The target is a CAP-Gly domain-containing protein from Clupeocephala.

Target sequence: MDLQIGHRVRVLLPTGRISTGTLRYLGQPHGSSDFYLGVELELAENVKEVGTYQGQCYFDCKPGHGAFVAFSKLLLAWE

Starting minibinder: SREEEEAERLAREAYRRAGPPPSPEMIEDLAAVVMLLYRHKREGEPLDPETYRALRRYWGAPFLIALDRVRRQ

All structures and outcomes below are computed predictions, and none was measured experimentally.

## Trial 1: Y58→R and W59→R

On binder helix 3, Y58 lay against target G16 and R17, while W59 hydrogen-bonded to the G16 backbone and covered target I18. With both changed to arginine, the design came out behind the starting baseline in the prediction. It could not be docked reliably, leaving the cause open.

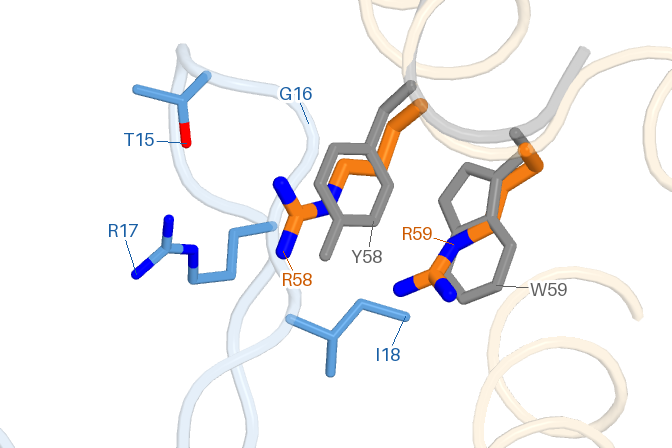
Y58→R and W59→R near target T15 to I18, with old side chains gray, new ones orange and target residues blue. In every panel, a dashed line is a polar contact in that particular model; the discussion ignores those that don't recur across predictions.

## Trial 2: V33→L

V33, on binder helix 2, only grazed target I18. With leucine, the predicted interface became stronger, and this design became the baseline. L33 also only grazed I18, and binder T51 lost its hydrogen bond to target K73, so the contacts did not explain the gain.

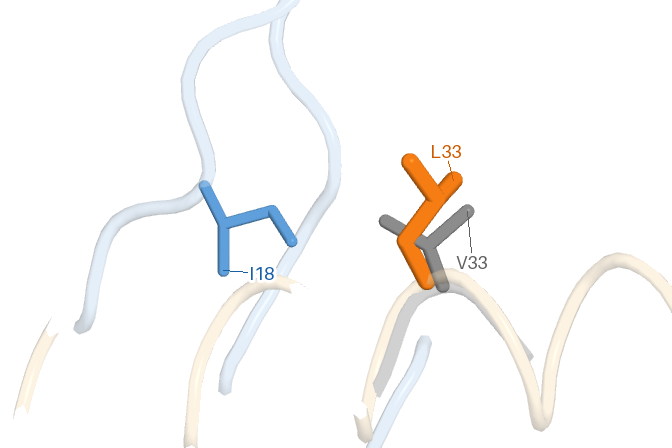
V33→L beside target I18.

## Trial 3: R39→Q

From helix 2, binder R39 hydrogen-bonded to the backbone of target S72 and L74. Substituting glutamine seemed to hurt predicted binding, and arginine stayed. No dependable binding mode emerged; perhaps the shorter, neutral side chain could not reach those carbonyls.

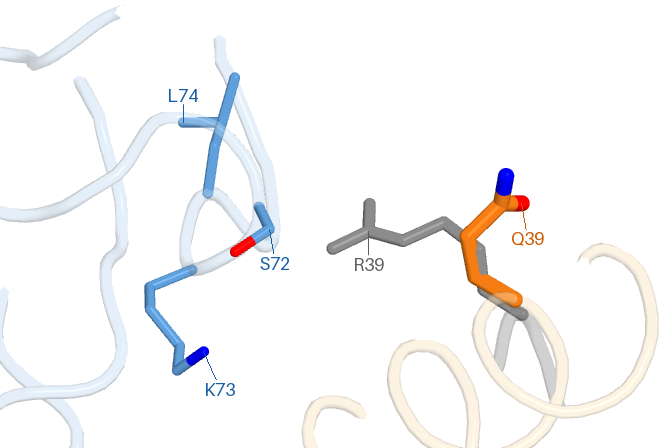
R39→Q beside target S72, K73 and L74.

## Trial 4: Y58→R and W59→R with L33

The arginine pair returned on the new baseline, where Y58 also hydrogen-bonded to target R17 and W59 still held target G16 and I18. Binding was predicted to suffer, and the pair was dropped. R58 kept its packing but brought positive charge near R17, while R59 lost the backbone bond and most of its packing. The losses at 59 may have mattered more, though neither substitution was isolated.

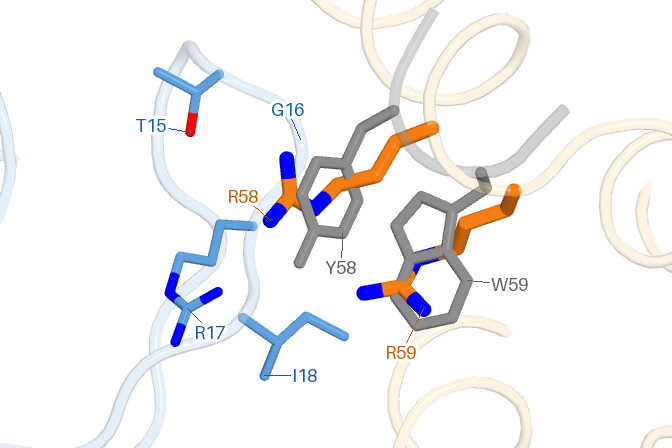
Y58→R and W59→R beside target T15 to I18.

## Trial 5: A32→G and A54→N

Binder A32, on helix 2, lightly touched target R10, I18 and L75; A54, on helix 3, skimmed target P14 to G16. The variant was predicted to trail the baseline. N54 bonded to the P14 backbone and met T15, but G32 kept only a faint contact with L75. Glycine's flexibility may also have cost helix stability.

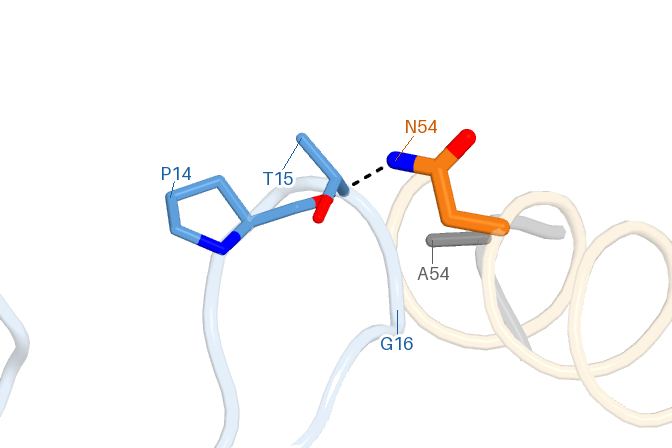
A54→N beside target P14, T15 and G16.

## Trial 6: A54→M

Methionine alone replaced the binder alanine facing target P14 to G16. The modelled interface became weaker, so A54 remained. The binder's placement was uncertain, but a long side chain may be hard to accommodate against this turn.

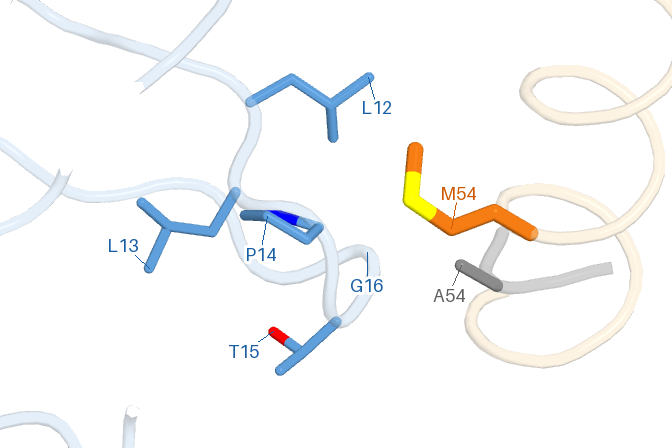
A54→M beside target L12 to G16.

## Trial 7: D29→F

On helix 2, binder D29 formed a salt bridge with target R10 and rested on target I18. Phenylalanine seemed to hurt predicted binding badly and was discarded. No convincing complex formed, plausibly because a bulky, neutral ring had displaced the arginine's charge partner.

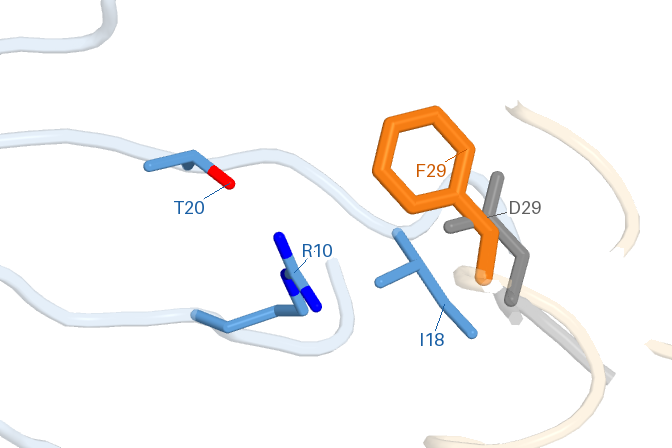
D29→F beside target R10, I18 and T20.

## Trial 8: L33→F and L36→D

A turn apart on binder helix 2, L33 brushed target I18 and L36 packed against target L75. Together, the substitutions were expected to compromise binding severely, and both leucines stayed. There was no reliable pose to inspect, though burying aspartate against a leucine would probably be costly.

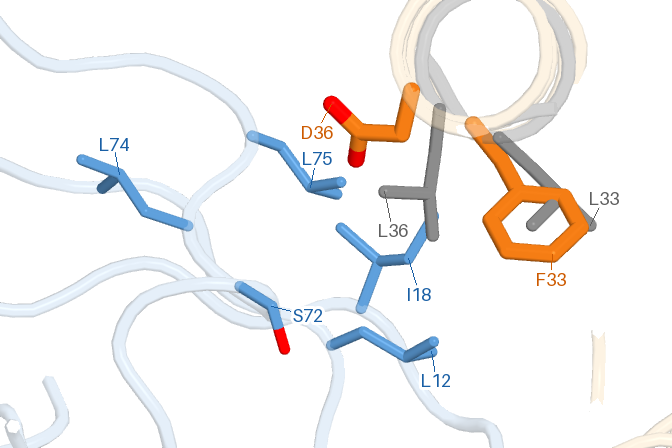
L33→F and L36→D overlaid on the earlier pose, near target L12, I18 and L75.

## Trial 9: E28→Y and A54→N

In the baseline, E28 on helix 2 hardly reached target R10, and A54 skimmed target P14 to G16. This pair came out behind in the prediction. Yet Y28 packed against target L76, N54 again engaged P14 and T15, and binder E25 gained a salt bridge to R10. These added contacts offered no explanation for the setback.

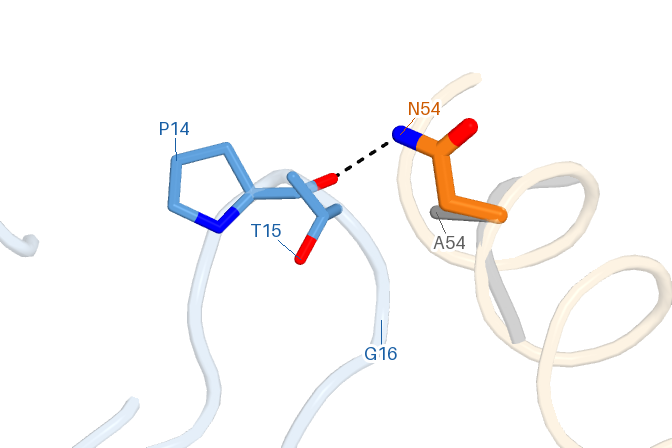
A54→N facing target P14, T15 and G16.

## Trial 10: L55→Y and W59→F

On helix 3, binder L55 sat against target L12, and W59 engaged target G16 and I18. The predicted interface became much weaker, and neither substitution was kept. Docking was inconclusive, but phenylalanine cannot donate tryptophan's hydrogen bond, and tyrosine may have crowded L12.

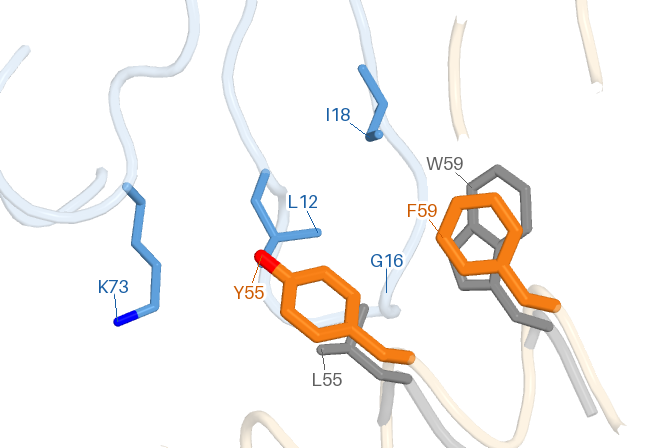
L55→Y and W59→F overlaid on the earlier pose, near target L12, G16, I18 and K73.

## Trial 11: L36→I

Binder L36, which leaned on target L75, was exchanged for its isomer. The change seemed to do great harm to predicted binding, so leucine remained. The variant found no convincing placement. Since size and hydrophobicity were preserved, shape probably mattered: isoleucine branches closer to the backbone.

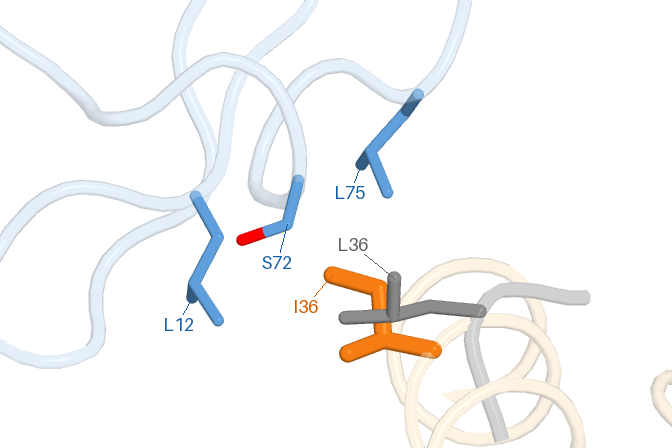
L36→I beside target L12, S72 and L75.

## Trial 12: A54→I and Y58→W

Binder A54 bordered target P14 to G16, while Y58 lay over G16 and hydrogen-bonded to target R17. Enlarging both was predicted to impair binding greatly, and the baseline stood. Crowding along this turn was a plausible cause, but there was no trustworthy structure to show it.

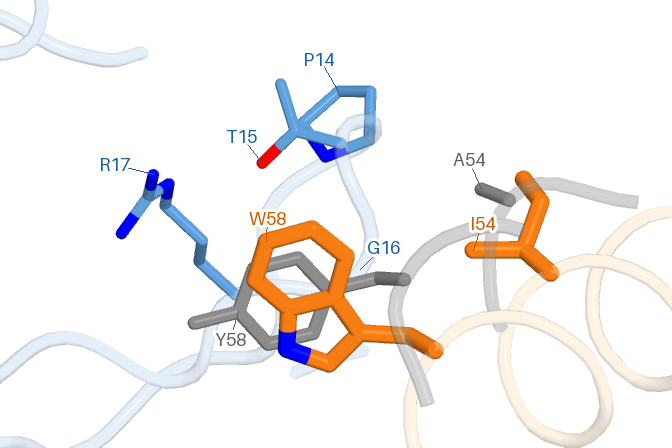
A54→I and Y58→W beside target P14 to R17.

## Trial 13: L33→W and L36→Y

Aromatics replaced the binder leucines facing target I18 and L75. The prediction put the variant far behind the baseline. It had no well-defined binding mode, suggesting that the rings were too bulky for this face of helix 2, although losing L36 could have been enough.

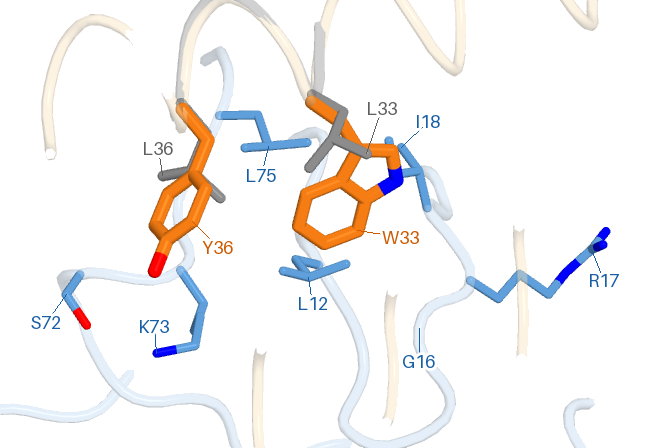
L33→W and L36→Y overlaid on the earlier pose, near target L12, I18 and L75.

## Trial 14: Y58→E and W59→Q

Smaller polar residues replaced the binder aromatics covering target G16, R17 and I18. The modelled interface became stronger, and both substitutions entered the baseline. E58 still packed against G16 and R17, and Q59 kept the G16 backbone bond while giving up I18. Glutamate probably suited the nearby positive charge, with glutamine's amide standing in for the indole NH.

Helix 2 contacts shifted too: binder E25 paired with target R10, E28 met target L76 and A32 met target L75, while R39 lost its bond to target L74.

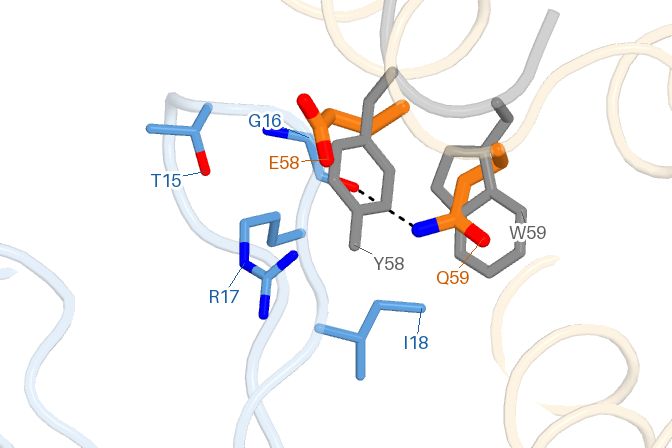
Y58→E and W59→Q beside target T15 to I18.

## Trial 15: A32→L and L67→Y

Binder A32 now rested on target L75 and L76, whereas L67, on helix 4, had no consistent target contact. The pair seemed to help predicted binding and was carried forward. L32 met the same two leucines, and Y67 stayed off the interface. Binder D48 gained a salt bridge to target K73, while binder E28 left L76. Fuller hydrophobic packing at 32 was a likely reason, though an indirect contribution from Y67 remained possible.

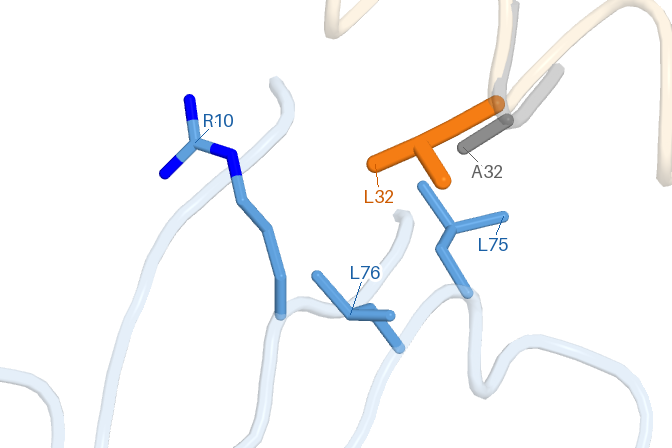
A32→L beside target R10, L75 and L76.

## Trial 16: L33→E and L55→N

By now, binder L33 packed against target L12 and I18, with binder L55 also on L12. These polar substitutions were predicted to compromise binding heavily and were dropped. The complex could not be modelled with confidence; presumably the hydrophobic patch offered little compensation for stripping water from polar groups.

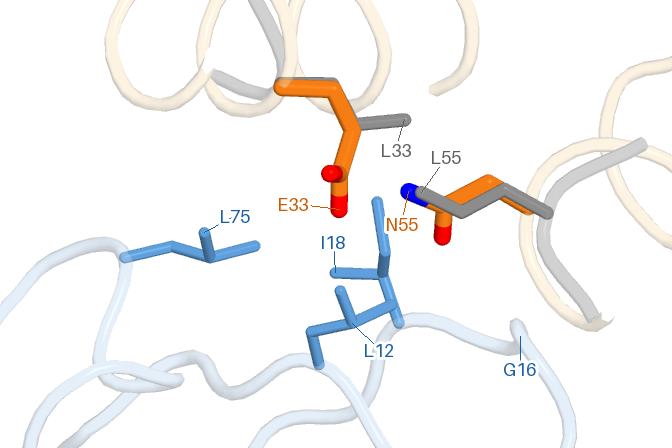
L33→E and L55→N overlaid on the earlier pose, near target L12, G16, I18 and L75.

## Trial 17: E58→L and Q59→E

In this baseline, E58 formed a salt bridge with target R17, and Q59 bonded to the target G16 backbone. The variant came out behind in the prediction. L58 preserved the packing without the bridge, and E59 scarcely reached G16, probably because a carboxylate cannot donate a hydrogen bond. New contacts from binder L36, H40 and T51 evidently did not compensate.

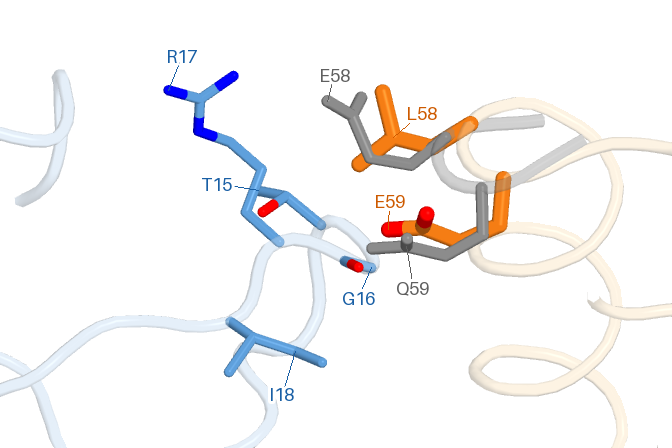
E58→L and Q59→E beside target T15 to I18.

## Trial 18: R57→H and E58→R

On helix 3, binder R57 grazed target T15, and E58 paired with target R17. The predicted interface became neither appreciably stronger nor weaker, so the baseline was kept. H57 made no lasting contact, and R58 packed against target G16 and R17 despite the like charge. Unless H57 offset a loss, charge at 58 apparently mattered little.

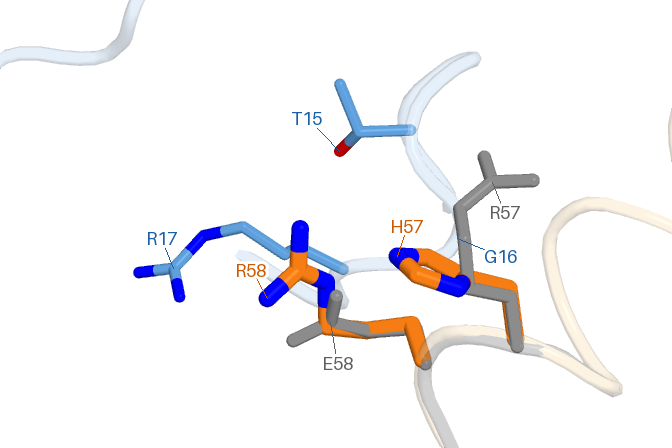
R57→H and E58→R beside target T15, G16 and R17.

## Trial 19: D29→K and T51→W

Binder D29 paired with target R10 and touched target I18, while T51, on helix 3, rested on target K73. The substitutions seemed to hurt modelled binding and were not kept. K29 packed against R10 and I18, and W51 spread across target L12 to P14 and K73. The salt bridges from binder positions 29 and 48 disappeared, which may have outweighed the extra packing and a new bridge from binder E28 to R10.

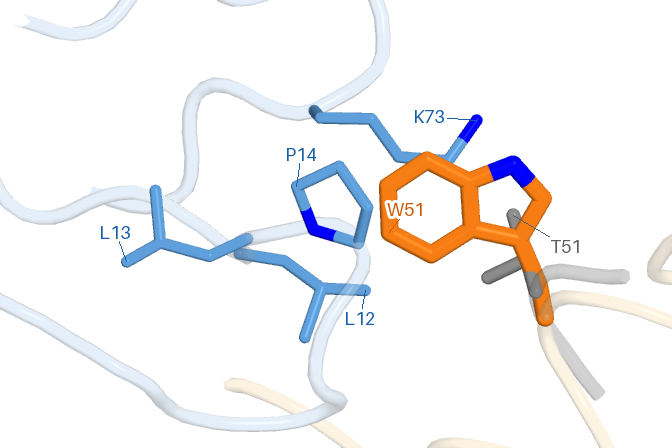
T51→W beside target L12, L13, P14 and K73.

## The final design and what the target favors

The best design came from trial 15 and carried A32→L, V33→L, Y58→E, W59→Q and L67→Y. It was predicted to be far better than the start, with a confidently modelled interface.

Final sequence: SREEEEAERLAREAYRRAGPPPSPEMIEDLALLVMLLYRHKREGEPLDPETYRALRREQGAPFLIAYDRVRRQ

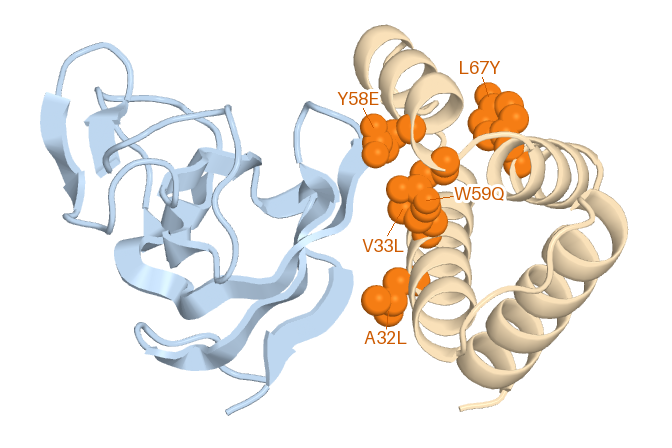
The final complex, with the target pale blue, the binder pale orange and side chains that differ from the start as orange spheres.

The predictions favor a leucine-rich center, with binder positions 32, 33, 36 and 55 covering target L12, I18, L75 and L76. Around it, they favor acidic residues at binder 25 and 29 for target R10, and at 48 for target K73. They also favor hydrogen-bond donors that reach the target backbone: arginine at binder 39 for S72, and glutamine or tryptophan at 59 for G16. Binder position 58 packs against target G16 and R17, where glutamate fits but its charge appears dispensable.

The clearest things to avoid, each tested alone, are isoleucine at binder 36 and phenylalanine at 29, followed by glutamine at 39 and methionine at 54. Paired substitutions also argue against aromatic or polar residues at 33, 36 and 55, and for keeping a small alanine at 54.